Designing a small helical binder for peptidyl-tRNA hydrolase

A tyrosine sits at the end of a largely greasy helix on eukaryotic peptidyl-tRNA hydrolase, offering both an aromatic ring to lean on and a partner for hydrogen bonds. That helix and a neighboring one formed the site for an 80-residue minibinder, which a script altered step by step, always working from the running best. All structures and binding effects here were computed, not measured, and may be mistaken.

Target sequence: MNITQILLQTVTDAKQMYADNYKLVLVIRTDLKMGKGKIAAQCAHAAVAAYKAATKYPEFLYAWEKCGQAKITLKVDSENALKEIAKQARTVGLLANIIQDAGHTQVKPGSKTVCAIGPGPAQMIDNVTGHLKLF

Starting binder: SEYNRRLFMALVQYQDDKKEARTSLAVVEELIIQLAIENGGLFKLARRFIKRARRTYRNLMKEIKKVYKQRVKQIKKENQ

Predicted complex (target, then binder):
């Protein structure tokens, strides 16, 4: 029985968490042709949703807050691409929060507009989203 | 007797294992706090890792007791 080594694993995990950078990615659909104000509001909704969901997994949330709640905006050009990136994120254990618009202006009601991925370790997020272009 | 010696050595090992677990937890808690201090004082995160370490410790104490009971049972069986 490796008593001391079993308990020391928690220190190893803590060291890794403090060493990692953390970010939140907001993936925006550009095919919807949203104006700048609409995009900003939808990204805000996505960030709030991601924060609320992350309270269930507070270690990534606290580490992301240490990194200043860094946020990166990326883009996709279709609903299918947005859904696919969310699916890939969930497969590797990242939160993915898709925002549906209420339909007041510019887009059809219920349109999926932005997906928040994370917050989480930057490397995990880059493995999922690193092929996407900046917004 | 050899039987009594084996029972005594099993008890000593059990007590040593428990002491190792207690000592190691104390060291782990101190190291986690030191890491938080070195990384800008994020003590909410340190508290989460200490809670995790304490849960691991409780599970270890159960396993240490299980191993001891199994060892005593085997010694009694071999002594017939």
């Amino acid at each position: 029985m490796n008593i001391t080594q079993i308990l020391l694993q928690t220190v190893t995990d803590a060291k890794q968490m403090y060493a990692d950078n953390y970010k939140l990615v907001l993936v925006i659909r550009t095919d919807l042709k949203m104006g700048k104000g609409k995009i900003a509001a939808q990204c805000a909704h996505a960030a709030v949703a991601a924060y609320k969901a992350a309270t269930k997994y507070p270690e990534f949330l606290y580490a992301w807050e240490k990194c200043g709640q860094a946020k990166i905006t990326l883009k996709v050009d279709s609903e299918n691409a947005l859904k696919e990136i969310a699916k890939q994120a969930r497969t590797v254990g990242l939160l993915a929060n898709i925002i549906q618009d209420a339909g007041h202006t510019q887009v059809k009601p219920g349109s999926k507009t932005v997906c928040a991925i994370g917050p989480g370790p930057a490397q995990m997020i880059d493995n999922v989203t690193g092929h996407l272009k900046l917004f | 007797s050899e039987y009594n010696r084996r029972l005594f050595m099993a008890l000593v090992q059990y007590q040593d294992d428990k002491k190792e677990a207690r000592t190691s937890l104390a060291v782990v808690e101190e190291l986690i706090i030191q890491l938080a201090i070195e990384n800008g004082g994020l003590f909410k995160l340190a508290r989460r890792f200490i809670k995790r370490a304490r849960r691991t410790y409780r599970n270890l104490m159960k396993e240490i007791k299980k191993v001891y009971k199994q060892r005593v049972k085997q010694i009694k069986k071999e002594n017939q």

The starting binder laid two helices along the target's Ile3, Leu7, Val11 and Ala14. Its connecting loop met that tyrosine, Tyr18, while the beginning of its second helix reached the target's Pro58, Glu59 and Tyr62.

The first step, L35F, A46I and R52E, ranked worse and gave no reliable pose. The binder's Leu35 and Ala46 had both been near the target's Tyr18, so larger side chains may have crowded it. Position 52 also gave up the positive charge that had paired with the target's Asp13.

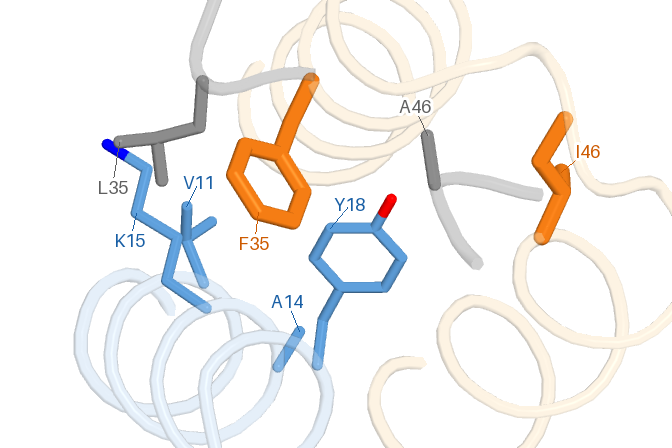
L35F and A46I near the target's Val11, Ala14, Lys15 and Tyr18, with old side chains in gray, new ones in orange and target residues in blue. Here and below, any dashes link polar atoms that lie close in one sampled model; some don't hold up in repeat predictions, and the text doesn't count them.

With A21M, R48K and I64T, the predicted effect was strongly negative. The binder's Arg48 had rested on the target's Pro58, and its Ile64 on Met1 and Ile3. Threonine offers less greasy surface there, but without a dependable pose the cause remained open.

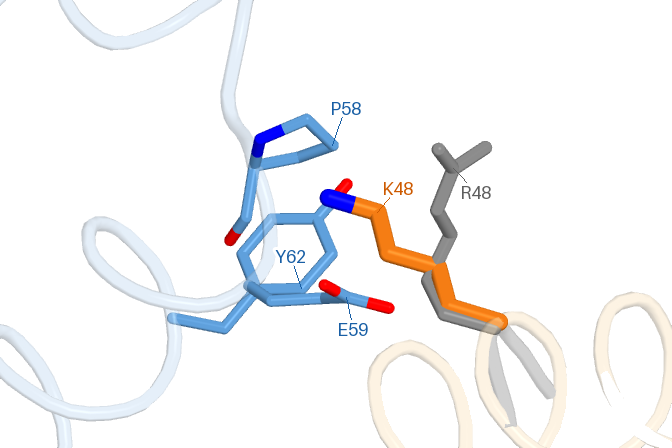
R48K, laid onto the earlier design's pose, beside the target's Pro58, Glu59 and Tyr62.

R48K, F49L and E63Q came out far behind in the prediction, again with no trustworthy placement. The binder's Phe49 had spanned the target's Thr10, Asp13, Ala14 and Met17, whereas Glu63 only grazed Met1. Lysine at 48 was shared with the previous step, a suggestive but inconclusive link.

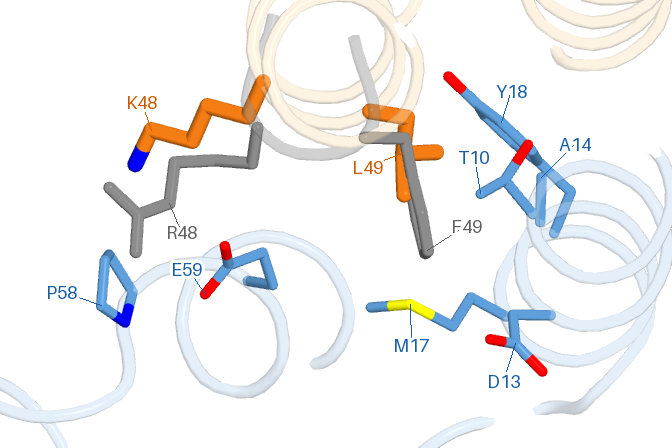
F49L and R48K with the target's Thr10, Asp13, Ala14, Met17, Tyr18, Pro58 and Glu59.

Next came V28F, F49K and L60V, which ranked far worse and could not be placed with confidence. All three binder positions had lain against the target's first helix. Plausibly, phenylalanine crowded Leu7, Leu8 and Val11, lysine put a charge against Ala14, or valine fell short of Ile3.

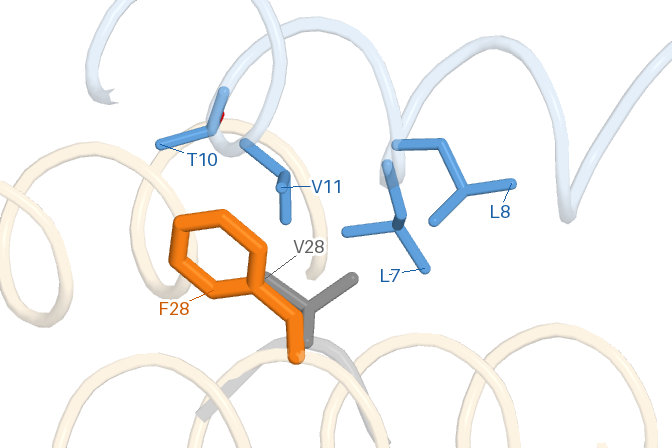
V28F, superimposed on the earlier design's pose, near the target's Leu7, Leu8, Thr10 and Val11.

F49L with E63R left the ranking essentially unchanged and was not kept. The binder's Leu49 touched the target's Ala14 and Tyr18, giving up the ring's wider reach, while Arg63 settled against Met1. Evidently position 49 did not have to be aromatic.

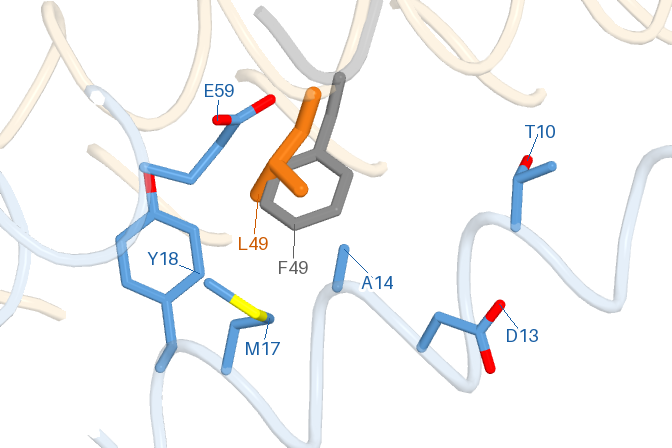
F49L among the target's Thr10, Asp13, Ala14, Met17, Tyr18 and Glu59.

Pairing L42D with F49L ranked worse. In the binder's loop, Asp42 kept the backbone hydrogen bond to the target's Tyr18 and added a hydrogen bond to Tyr62 and a salt bridge to Lys66. The binder's Leu49, however, now touched only Ala14. That thinner packing may have outweighed the new polar bonds.

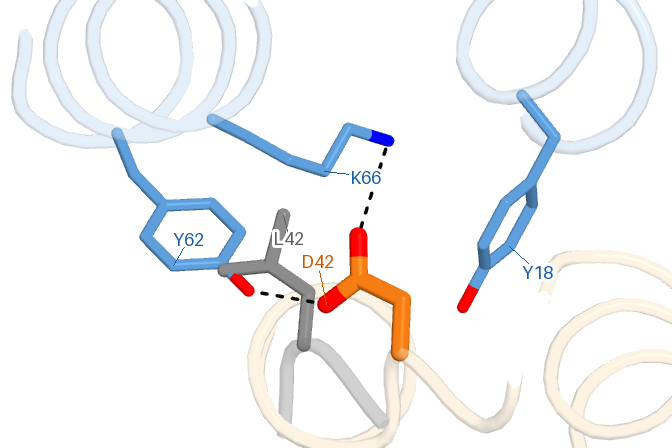
L42D beside the target's Tyr18, Tyr62 and Lys66.

The predicted effect of L25P, L45Y and Y57H was sharply negative, and no convincing pose emerged. Proline tends to disrupt a helix such as the one holding binder position 25. Tyrosine may also have been too bulky where the binder's Leu45 had fitted among the target's Met17, Tyr18 and Glu59.

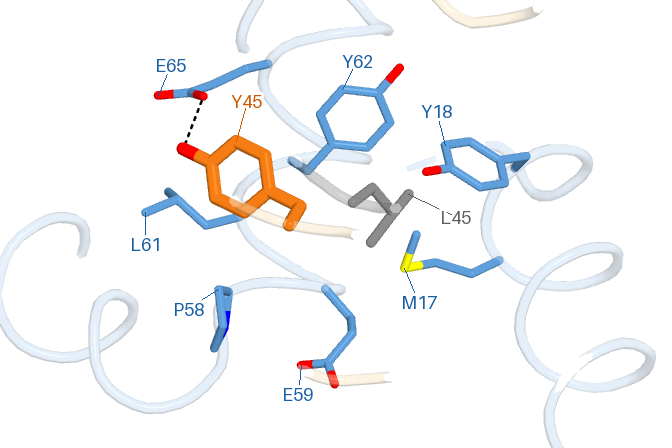
L45Y near the target's Met17, Tyr18, Pro58, Glu59 and Tyr62.

E20D, N39Q and L42Q together fell far behind in the prediction, leaving the pose uncertain. The binder's Glu20 had hydrogen bonded to the target's Thr4, including its backbone, which the shorter aspartate might not reach. Both other replacements altered loop residues that had lain against the target's Tyr18.

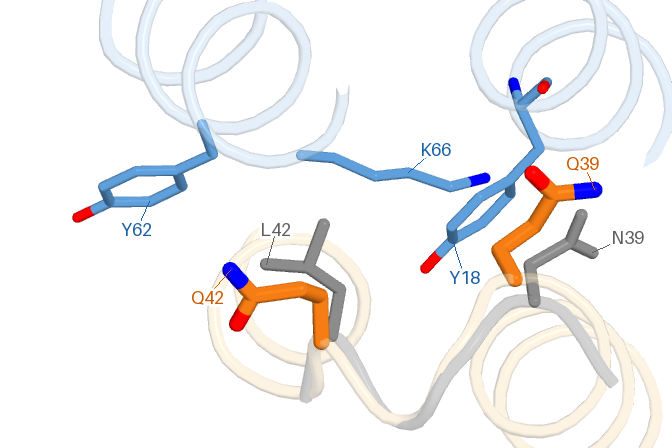
L42Q and N39Q, laid onto the earlier design's pose, with the target's Tyr18, Tyr62 and Lys66.

For S24T, N39R and R48H, the predicted effect was about neutral. The binder's Thr24 kept the hydrogen bond to the target's Thr4 and reached Leu7, Arg39 stayed on Tyr18, and His48 traded Pro58 for a hydrogen bond to Glu59. The starting design remained the running best.

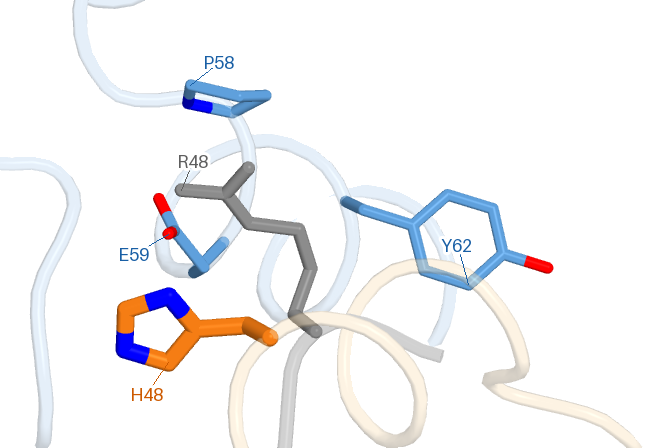
R48H beside the target's Pro58, Glu59 and Tyr62.

L25M, R48E and F49L ranked better and became the running best. The binder's Glu48 touched the target's Tyr62 as well as Pro58, Leu49 lay on Ala14 and Tyr18, and Met25 only brushed Leu7, as leucine had. The gain came despite losing the salt bridge between binder Arg52 and target Asp13. Since F49L had brought no gain in other combinations, its partners may have mattered more.

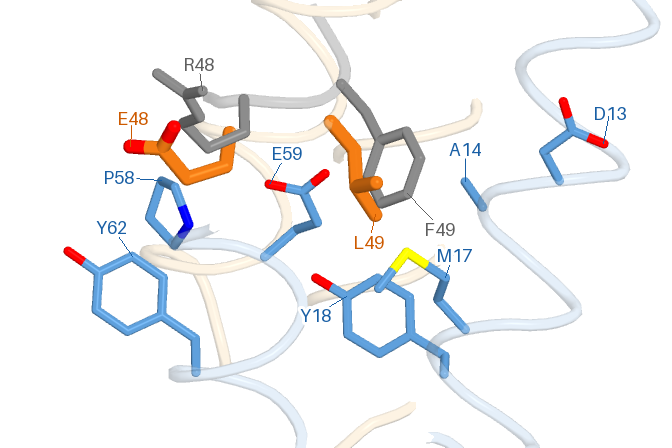
F49L and R48E with the target's Asp13, Ala14, Met17, Tyr18, Pro58, Glu59 and Tyr62.

The step combining L42D, A46G and E48L came out ahead in the prediction, and all three were carried forward. The binder's Asp42 again bonded to the target's Tyr62 and Lys66, and Gly46 preserved a backbone hydrogen bond to Tyr18. Its Leu48 covered the target's Pro58, Glu59 and Tyr62, removing a negative charge near Glu59, while Leu49 gained Met17. L42D had earlier been part of a losing pair, so the fuller packing around it may have made the difference.

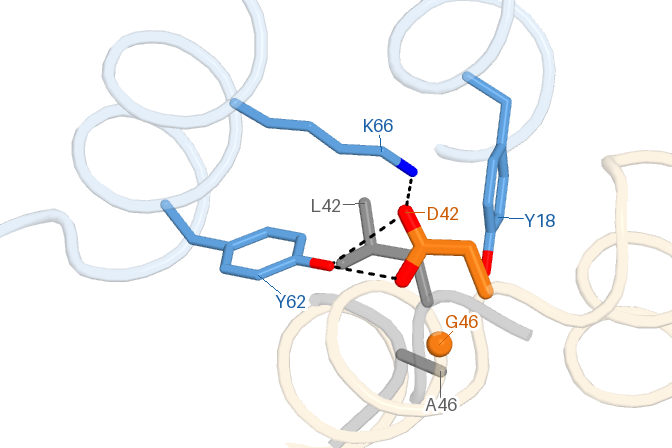
L42D and A46G near the target's Tyr18, Tyr62 and Lys66.

K44E and E63R had a positive predicted effect and joined the running best. Binder position 44 still touched the target's Tyr62, and position 63 still touched Met1, so the contacts did not explain the gain. Longer-range attraction between the binder's Glu44 and the target's Lys66 was one possibility.

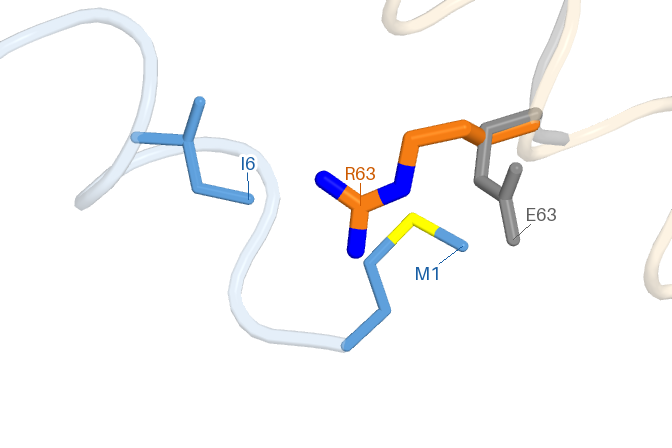
E63R next to the target's Met1 and Ile6.

N39I, L49E and A53Y ranked far worse, with no credible pose. Glutamate put a negative charge where the binder's Leu49 had nestled among the target's Ala14, Met17, Tyr18 and Glu59, probably a poor match. Tyrosine at binder position 53 may also have lacked room against the target's Thr10.

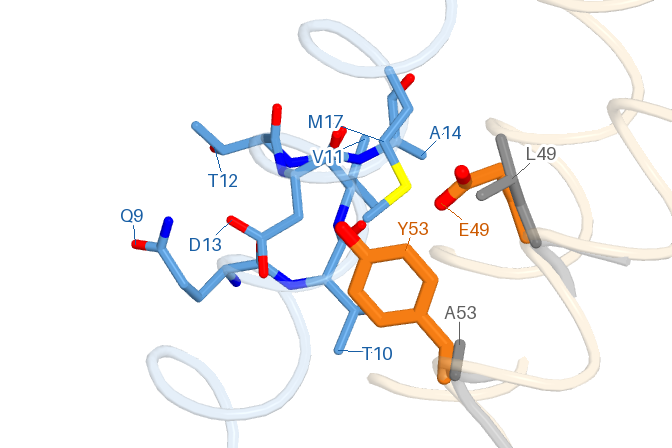
L49E and A53Y, overlaid on the earlier design's pose, along the target's helix from Gln9 to Ala14 and Met17.

The prediction put L45M with L49A far behind. The binder's Met45 picked up the target's Met17 and Ala63 but left Glu59, and Ala49 lost both Tyr18 and Glu59. Alanine was probably too small to fill this space, although the two effects could not be separated.

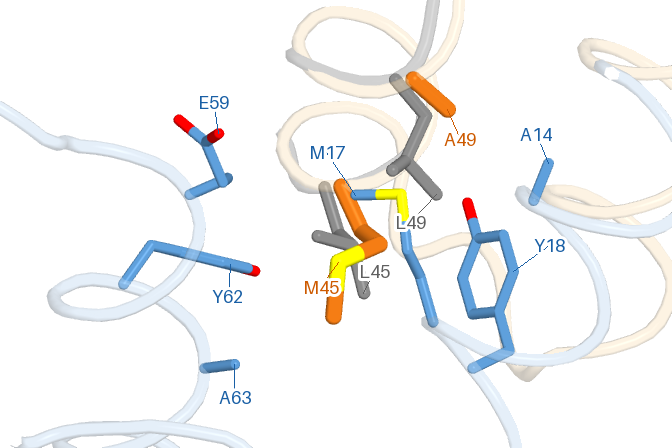
L45M and L49A among the target's Ala14, Met17, Tyr18, Glu59, Tyr62 and Ala63.

Replacements D42N and A53I had a strongly negative predicted effect. The binder's Asn42 kept its hydrogen bonds but, being uncharged, lost the salt bridge to the target's Lys66. Its Ile53 still touched the target's Thr10, while nearby contacts shifted, perhaps to accommodate the extra bulk.

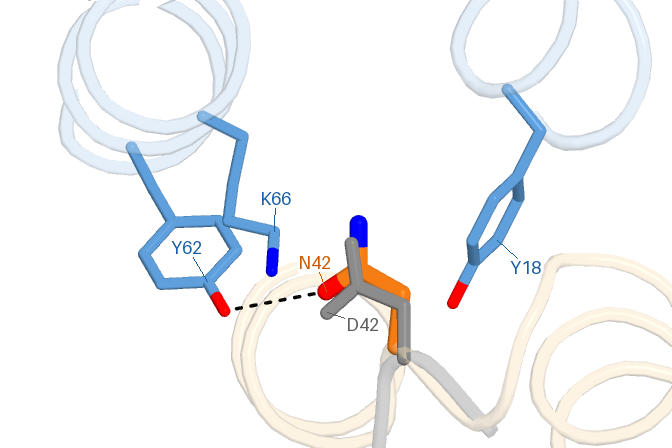
D42N beside the target's Tyr18, Tyr62 and Lys66.

E20A plus L48K ranked far worse. The binder's Ala20 made no hydrogen bonds to the target's Thr4 and scarcely reached Ile3. Its Lys48 touched the same residues as leucine, making the lost bonds the more visible explanation, though lysine could have contributed.

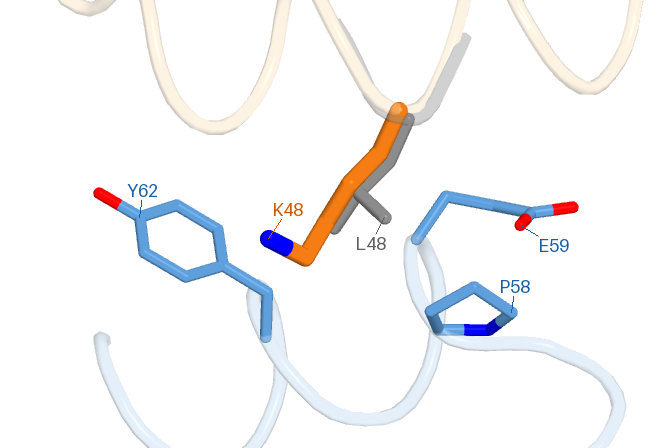
L48K against the target's Pro58, Glu59 and Tyr62.

With E20R, G46I and L60Q, the design came out far behind in the prediction and had no reliable pose. The binder lost the glutamate that bonded to the target's Thr4 and gained bulk beside Tyr18. It also placed a polar amide where its Leu60 had covered the target's greasy Met1, Ile3, Ile6 and Leu7. Any of these could have hurt.

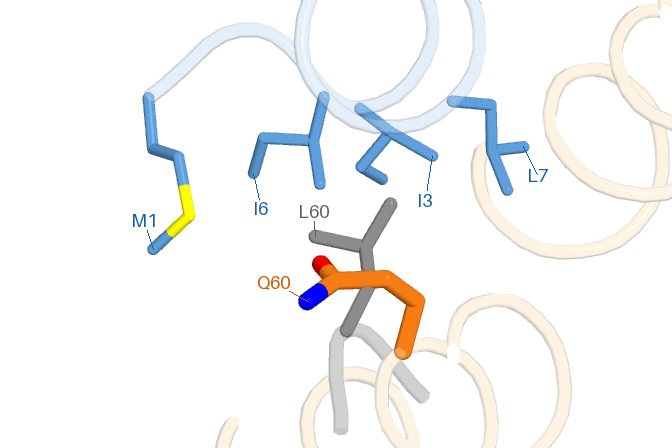
L60Q near the target's Met1, Ile3, Ile6 and Leu7.

D42I, L45M and R52K ranked far worse too. The binder's Ile42 could form neither the hydrogen bond to the target's Tyr62 nor the salt bridge to Lys66, and Met45 again left Glu59. Its Lys52 retained the salt bridge that arginine had by then formed with the target's Glu59, but lost Met17.

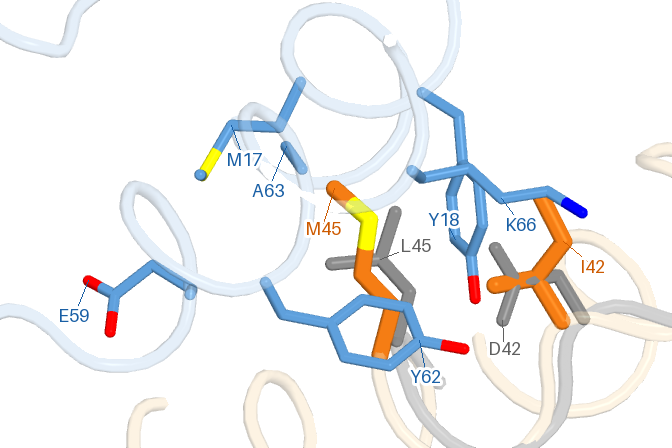
L45M and D42I with the target's Met17, Tyr18, Glu59, Tyr62, Ala63 and Lys66.

The predicted effect of V28I, G46A and L48K was heavily negative. Each new side chain kept its predecessor's partners, yet the binder's Ser24 lost packing against the target's Thr4 and Leu7, and its Ile32 left Ala14. Extra bulk may have nudged the helix away, and lysine at 48 was once more a suspect.

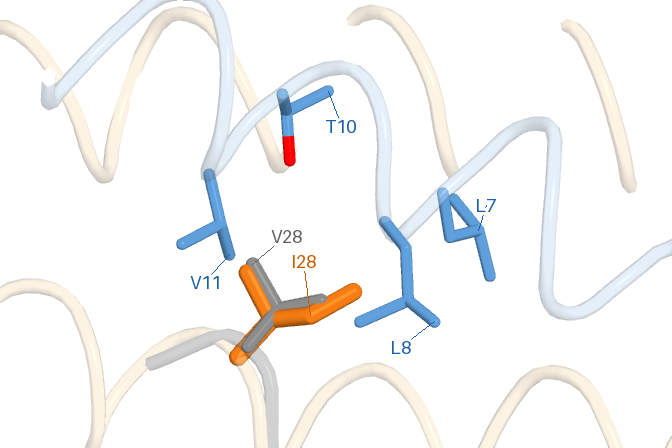
V28I beside the target's Leu7, Leu8, Thr10 and Val11.

The best design overall was the one reached with K44E and E63R, which also carried L25M, L42D, A46G, R48L and F49L. It ranked far better than the start, and its predicted interface was confident.

Final binder: SEYNRRLFMALVQYQDDKKEARTSMAVVEELIIQLAIENGGDFELGRLLIKRARRTYRNLMKRIKKVYKQRVKQIKKENQ

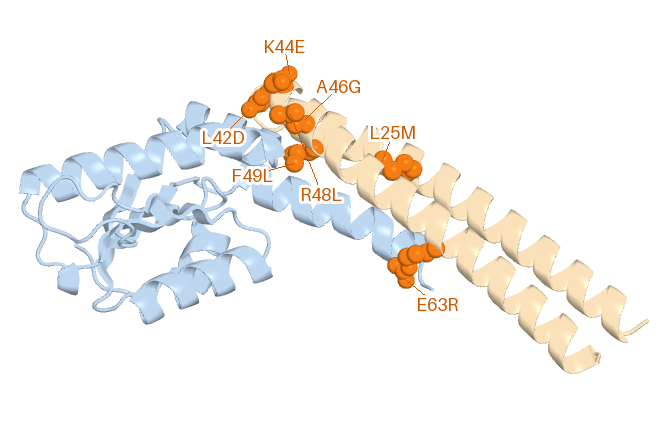
The whole final complex, with the target in pale blue, the binder in pale orange and side chains that differ from the start as orange spheres.

Taken together, the predictions favored a greasy strip held by polar bonds at both ends. Along the target's first helix, that meant valine at binder position 28 against Leu7, Leu8 and Val11, leucine at 60 and isoleucine at 64 over Met1 and Ile3, and a small alanine at 53 against Thr10. At one end, the binder's Glu20 and Ser24 hydrogen bonded to the target's Thr4. At the other, leucines at binder positions 45, 48 and 49 filled the surface around the target's Tyr18, Pro58, Glu59 and Tyr62. With that packing in place, the predictions favored glycine at 46 and an aspartate at 42 that could reach the target's Tyr62 and Lys66.

The predictions disfavored designs with added bulk at binder positions 28, 46 or 53, a charged or tiny side chain at 49, lysine at 48, or the loss of Glu20, Leu45 or Leu60. Because replacements always came in groups, these were patterns across designs, and no single residue's effect was established.